Biochemist: The target is a BLUF domain-containing protein from Alphaproteobacteria, with this sequence: MSMIQLIYASRPFGFDEAMLNGILMDARRCNARDDITGALICRADLYLQLLEGPQAAVDATFARISDDHRHLDLRLLSRREVTKRLFPDWTMRDDPARSWMWSQQEVTAGAVERATAAEAVAIFERLAGEPTG

The starting design is a 94-residue minibinder: SLEEKAKKLIEELAEYKEYANEKEAYKFAEAMPKGKLRKYALQIVDYVKNYSAEELKEKLKEGLSSLKDEEDLKLALEAMEEILEFIKEQKKKQ

Predicted complex (target, then binder):
């Protein structure tokens, strides 16, 4: 089984709801096609995204995102093999940032650059355990 | 100063946006080498396409204010300059 989970950070050029909606629409369409599930956490200064699915599809999707101008300062935080999906029912769940995630001040001070893979995974594991809505 | 340069470029892009050929502007930006400058250029073209002149000014101010450091600001301003000069050249050829 070669299912993998990727977690990466990027940032918008200022918050733009239309651009975010375009990212989500494209992700949902492509993920449905490619058997990818995931979540996007959004805030004005930070996108955090998780993708999980077949290795070839996830790696190809990440390569496309690397060239996508809507994702500035792309940084891979975690890549690991997995046997279970965290977001099995979501082609792309979208969530606002939570108070227990990095603050804007922490991101400015380099929290994303210093993040371990374990920290990135823990953010999404905690999110997946929360009720939707 | 970089602030004065940003203000001038924002005003000029808003002034010249009506002369932009969207398809050609995207082609110009897409032909740039992969990297951060190209990403900023594509972002600028998206904004020129999608916003009125007054909205464009506000979106550009917002975007420039979101940048993490001076090096990113310089690159974004360079991208704005490249797109502006392209639009000005397209106007001359029309």
């Amino acid at each position: 089984m070669s299912m993998i989970q990727l977690i990466y950070a990027s940032r918008p050029f200022g918050f733009d709801e239309a651009m975010l909606n375009g990212i989500l629409m494209d992700a949902r369409r492509c993920n449905a096609r490619d058997d990818i599930t995931g979540a996007l956490i959004c805030r004005a200064d930070l996108y955090l995204q998780l993708l999980e699915g077949p290795q070839a599809a996830v790696d190809a999707t990440f390569a496309r995102i690397s060239d996508d101008h809507r994702h500035l300062d792309l940084r891979l935080l975690s890549r690991r093999e997995v046997t279970k999906r965290l977001f099995p029912d979501w082609t792309m769940r979208d969530d606002p940032a939570r108070s227990w995630m990095w603050s804007q001040q922490e991101v400015t001070a380099g929290a994303v650059e210093r993040a371990t893979a374990a920290e990135a995974v823990a953010i999404f594991e905690r999110l997946a355990g929360e009720p939707t809505g | 100063s970089l602030e004065e340069k940003a203000k001038k470029l924002i005003e000029e892009l808003a002034e010249y946006k009506e002369y932009a050929n969207e398809k050609e502007a995207y082609k110009f930006a897409e032909a740039m080498p992969k990297g951060k400058l190209r990403k900023y250029a594509l972002q600028i073209v998206d904004y020129v396409k999608n916003y009125s002149a007054e909205e464009l000014k506000e979106k550009l101010k917002e975007g420039l204010s979101s940048l993490k450091d001076e090096e990113d600001l310089k690159l974004a301003l360079e991208a704005m300059e490249e797109i502006l000069e392209f639009i000005k050249e397209q106007k001359k050829k029309q």

Where does it sit on the target?

Structural biologist: On a site made mostly of loops, including target residues R11 to M19 and S66 to D73. The structures and all effects on binding are computed, so they are presumably reasonable estimates rather than measurements.

Biochemist: What happens with D72H, in the binder's fifth helix?

Structural biologist: It is predicted to destabilize the complex, so the starting design remains the running best. Binder D72 forms a salt bridge with target R11, although it also lies near the negative target D73. Histidine removes the charge that pairs with R11, a plausible cost, but the mutant cannot be placed reliably on the target.

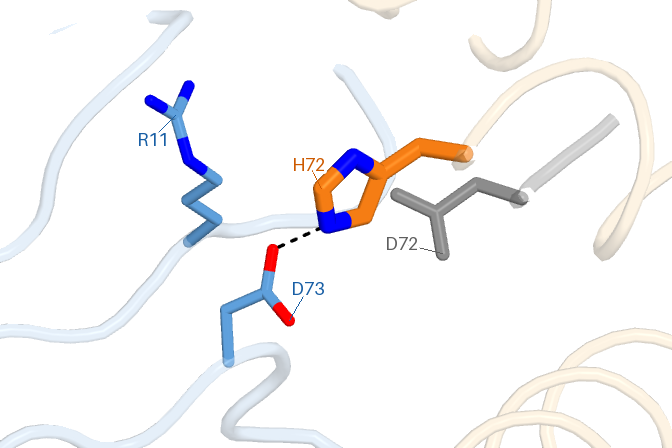
D72H beside target R11 and D73, with the old side chain gray, the new one orange and target residues blue. Each close-up shows one of several predicted models, with close polar atoms joined by dashes; the text counts only contacts that most of the models share.

Biochemist: And Y47K, in helix 3?

Structural biologist: The modelled interaction gets much stronger, and this mutant becomes the running best. The tyrosine hydrogen-bonds to the backbone of target F13 and rests against F13 and M19. Lysine gives up M19, keeps both F13 interactions and adds a salt bridge to target D16. Its long hydrocarbon stem and charged tip probably suit a spot where an aromatic ring neighbors an acid. Binder Y51 also settles against D16, and binder A76 against F13.

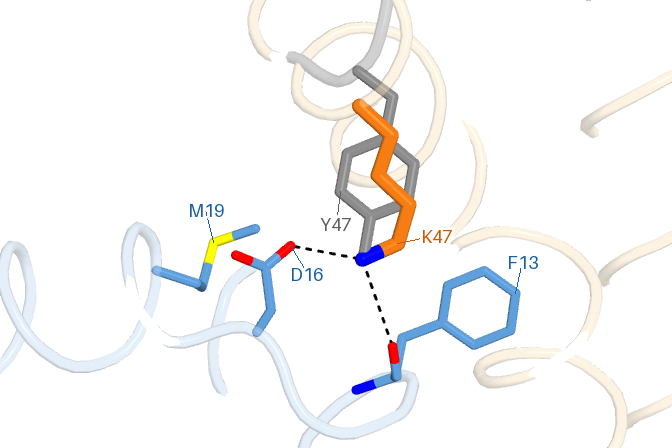
Y47K with target F13, D16 and M19.

Biochemist: With K47 carried forward, what does A76L do in helix 5?

Structural biologist: It is predicted to be neutral and is not kept. Either side chain touches target F13. Binder Y40 gains a hydrogen bond to target R11, but binder K47 and K59 lose theirs to the target backbone, and binder L64 leaves F13. The bigger side chain seems merely to trade contacts.

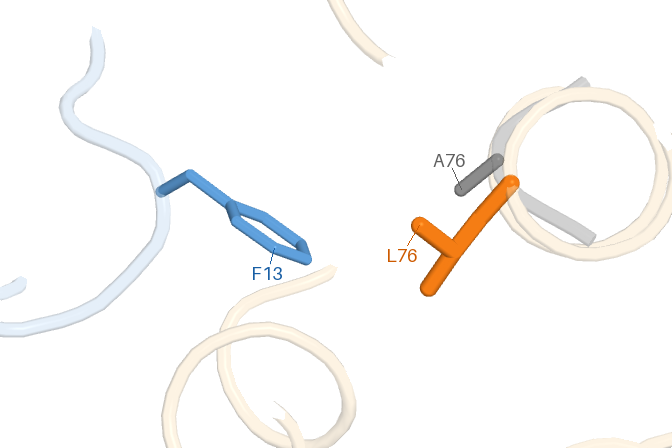
A76L next to target F13.

Biochemist: How about Q43N in helix 3 together with G63T in helix 4?

Structural biologist: That pair is far inferior by the score. In the running best, binder Q43 lies against target F13 and M19 and hydrogen-bonds to the backbone of target H69, while binder G63 just grazes target F13 and G14. The mutant has no dependable placement. Shorter reach at 43 or added bulk at 63 could be responsible.

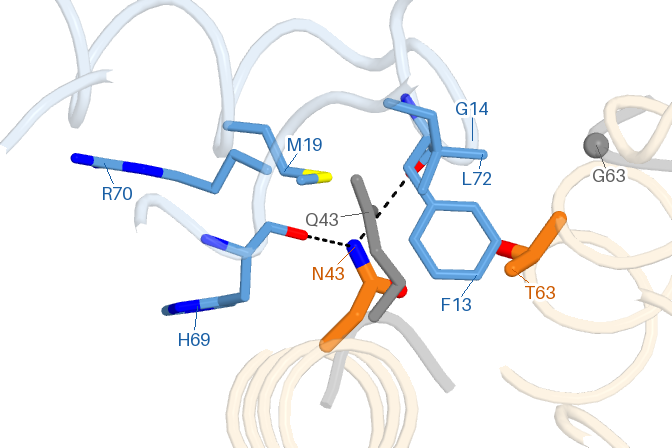
Q43N and G63T among target F13, G14, M19 and H69.

Biochemist: What about G63H alone?

Structural biologist: It is predicted to be strongly deleterious. Glycine has no side chain, which probably lets helix 4 approach the target loop at F13 and G14. A histidine ring may not fit there, though the mutant's position is too uncertain to show it.

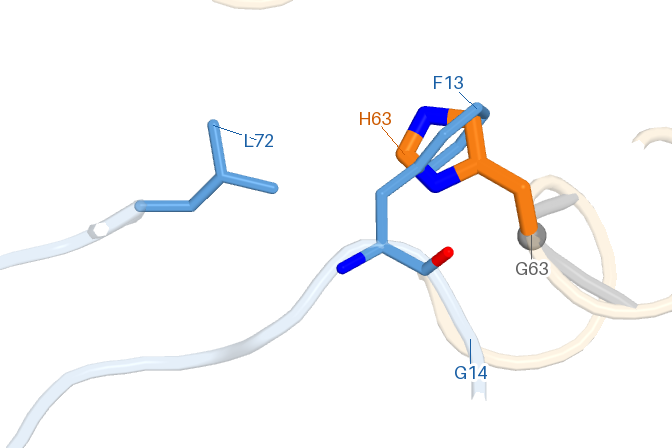
G63H overlaid on the earlier design's pose, with target F13, G14 and L72.

Biochemist: Back in helix 3, how does K39G fare?

Structural biologist: The modelled interaction gets much weaker. Binder K39 hydrogen-bonds to the backbones of target S66, D68 and H71, and lies along target H69 and L72. Glycine loses those bonds and only skims the latter pair. New contacts with target A18 and D45 apparently cannot replace an amino group held among backbone carbonyls.

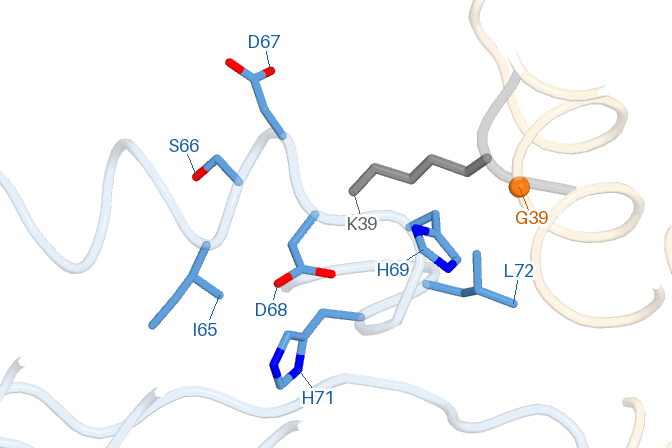
K39G with target S66, D68, H69, H71 and L72.

Biochemist: And K36H with K39E, in the same helix?

Structural biologist: Together they are predicted to destabilize the complex greatly. At binder position 36, a salt bridge to target D73 becomes a hydrogen bond. Binder E39 still leans on target H69 and L72, but the backbone bonds vanish, as expected of a carboxylate that cannot donate to carbonyls. This echoes K39G, although K36H may share the blame.

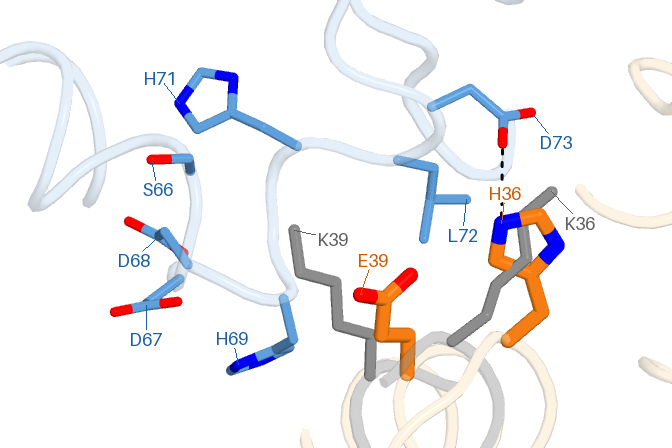
K39E and K36H near target S66, D68, H69, H71 and D73.

Biochemist: What does G63Y give?

Structural biologist: A mutant far inferior to the running best by the score. Glycine's light contact with target F13 and G14 gives way to an arrangement that cannot be predicted with confidence. As with histidine, crowding by the ring is a reasonable inference.

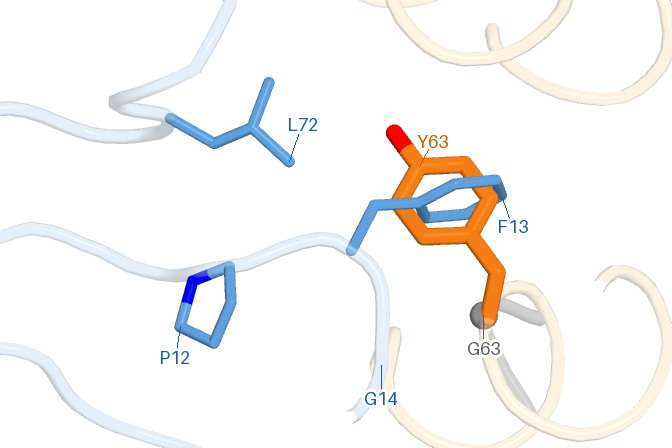
G63Y superimposed on the earlier design's pose, with target P12, F13, G14 and L72.

Biochemist: What about K47T?

Structural biologist: This mutation is predicted to be highly deleterious. Threonine makes no lasting contact with the target, so lysine's salt bridge to D16 and its packing and hydrogen bond with F13 all go. Binder I44 now touches F13, but binder A76 no longer does. Threonine is probably too short, besides lacking the charge.

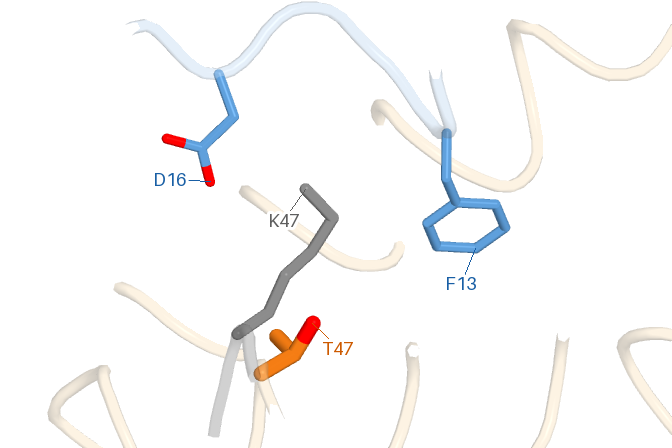
K47T with target F13 and D16.

Biochemist: How does Q43E compare?

Structural biologist: The modelled interaction becomes far weaker. Glutamate touches target F13 and H69, but loses glutamine's contact with M19 and its bond to the H69 backbone. Binder K47 and K59 also lose their bonds to the target backbone. Since the shape hardly changes, the missing amide donor or the new charge is the likely cause.

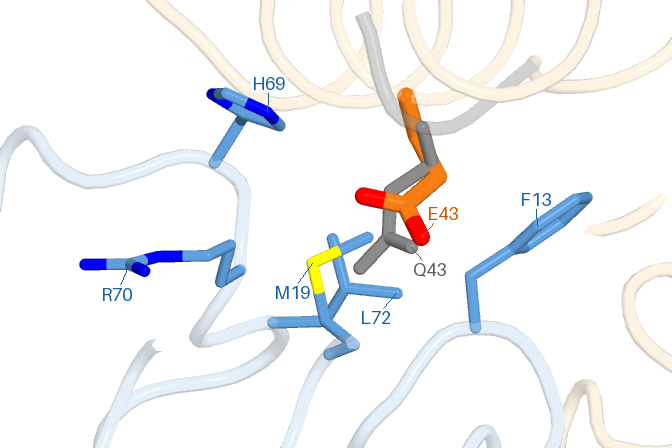
Q43E amid target F13, M19, H69, R70 and L72.

Biochemist: And Q43A?

Structural biologist: It is inferior by the score, though less so than Q43E. Alanine keeps contact with target F13 but reaches neither M19 nor the H69 backbone. The comparison suggests that losing the amide is costly, and that putting a negative charge there costs more.

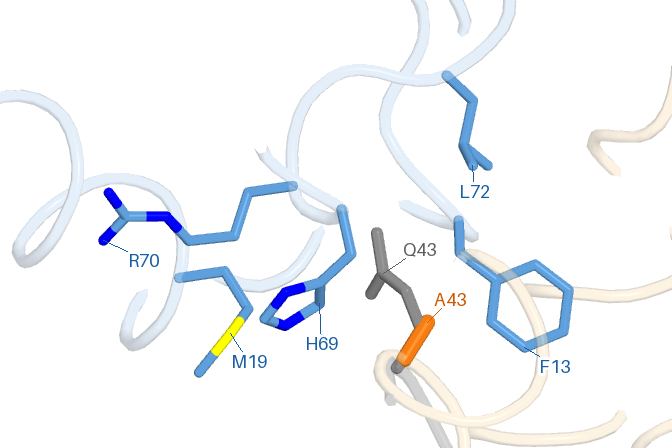
Q43A with target F13, M19, H69, R70 and L72.

Biochemist: What happens with L67A, in the binder loop after helix 4?

Structural biologist: The modelled interaction stays about the same, and leucine is retained. Alanine gives up the packing on target F13 and only brushes target R11. Binder K68 loses its salt bridge to target D73, while binder Y40 gains a hydrogen bond to R11. Either the changes offset each other, or this leucine contributes little.

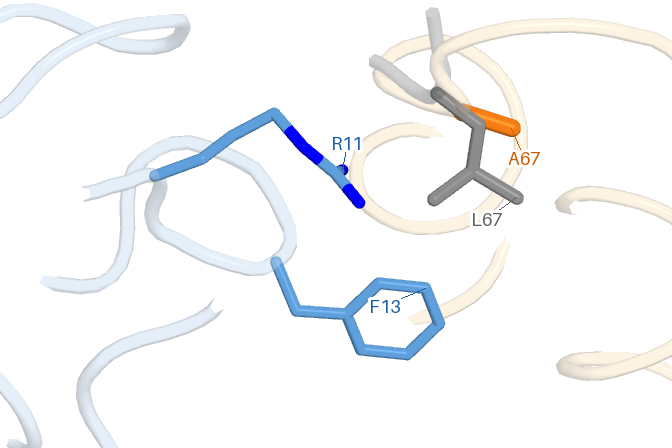
L67A beside target R11 and F13.

Biochemist: What of K47M combined with S66A in the binder's helix 4?

Structural biologist: They are predicted to destabilize the complex severely. Methionine cannot form lysine's salt bridge to target D16, and alanine lacks the hydroxyl that binder S66 offers to the backbone of target G14. Either loss could matter, and no trustworthy pose emerges to tell them apart.

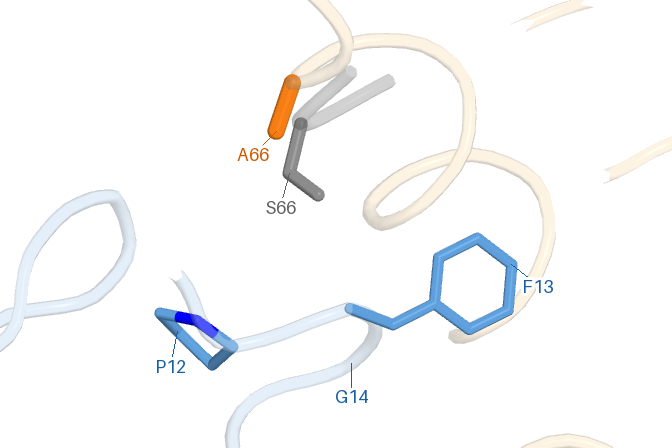
S66A with target P12, F13 and G14.

Biochemist: And R38M in helix 3 with D72E?

Structural biologist: The combination is predicted to be neutral and is not carried forward. Binder R38 hardly reaches target D67, and methionine has no persistent contact. Binder E72 forms a salt bridge with target R11, which D72 no longer makes in the running best, but it remains near the like-charged target D73. Binder K34 loses its salt bridge to D67, perhaps cancelling any gain.

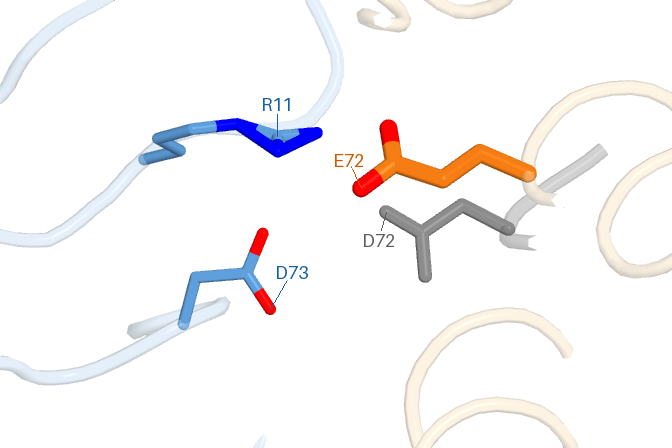
D72E near target R11 and D73.

Biochemist: How does K36R fare when paired with G63L?

Structural biologist: The modelled interaction gets much weaker, leaving the running best unchanged. Binder K36 forms a salt bridge with target D73, and binder G63 lightly contacts target F13 and G14, but the mutant's placement is too uncertain to assign new contacts. Arginine keeps the positive charge, whereas leucine adds bulk where histidine and tyrosine also fare badly. Crowding at 63 is therefore the likelier cause, though a cost from K36R cannot be excluded.

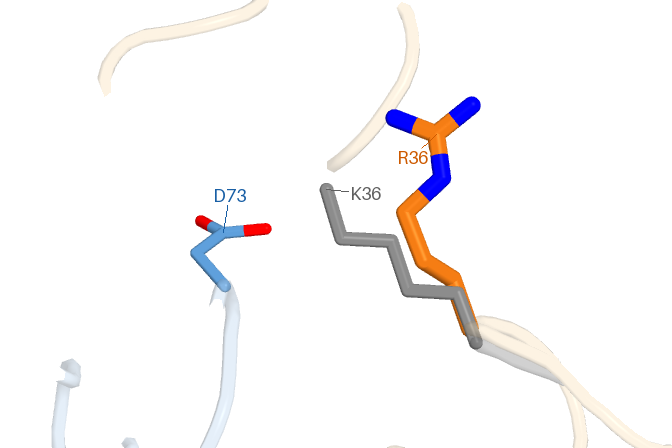
K36R overlaid on the earlier design's pose, with target D73.

Biochemist: What do E71K and E82K do in helix 5?

Structural biologist: They are predicted to be beneficial, and this mutant becomes the running best. Neither position contacts the target consistently, before or after. Elsewhere, binder Q43, N50 and K68 gain packing against target H69, A18 and R11, respectively, while binder K34 loses its salt bridge. Direct contacts do not explain the result. Added positive charge might complement the site's aspartates from a distance, but neither mutation can be credited alone.

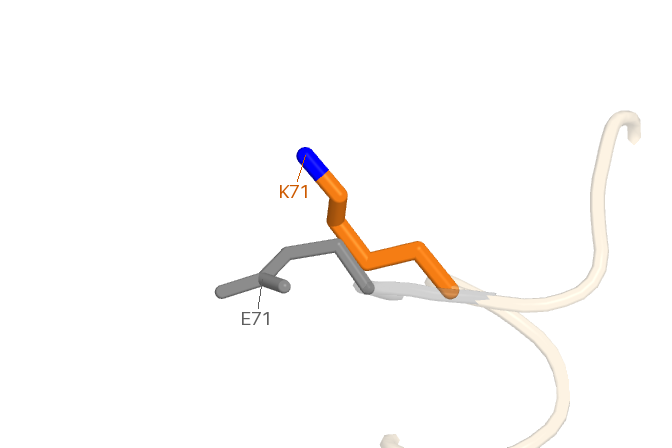
E71K, with no target residue near enough to be drawn.

Biochemist: Which design is best overall?

Structural biologist: The one carrying Y47K, E71K and E82K, which is far superior to the start by the score and has a confidently predicted interface. Its sequence is: SLEEKAKKLIEELAEYKEYANEKEAYKFAEAMPKGKLRKYALQIVDKVKNYSAEELKEKLKEGLSSLKDEKDLKLALEAMEKILEFIKEQKKKQ

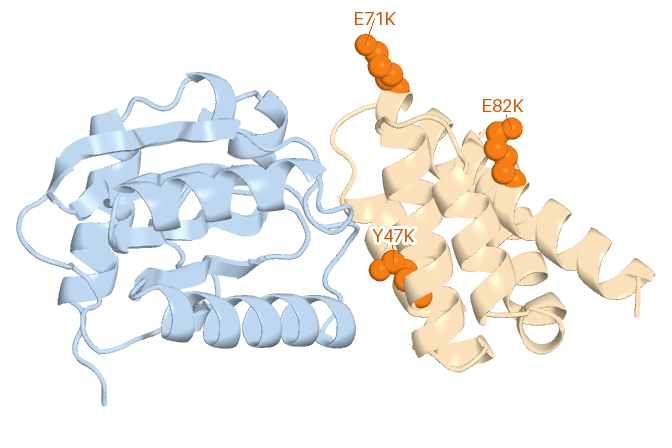
The whole final complex, with the target pale blue, the binder pale orange and the side chains that differ from the start as orange spheres.

Biochemist: So what does this target want from a binder?

Structural biologist: The predictions favor long side chains on helix 3 that both pack against the target and donate hydrogen bonds to its loop backbones. Lysine suits binder position 39, facing target S66 and H71. Glutamine suits 43, between target F13, M19 and H69. Lysine suits 47, where it engages target F13 and pairs with D16. Shortening any of these is disfavored, as is an acid at 43 and probably at 39.

Binder Y40, L64, L67 and A76 surround target F13, with some tolerance for size changes at 67 and 76. Glycine is favored at binder 63, where every mutant with a larger residue fares much worse. On helix 5, the predictions favor an acid over histidine at 72, and lysines over glutamates at 71 and 82 taken together.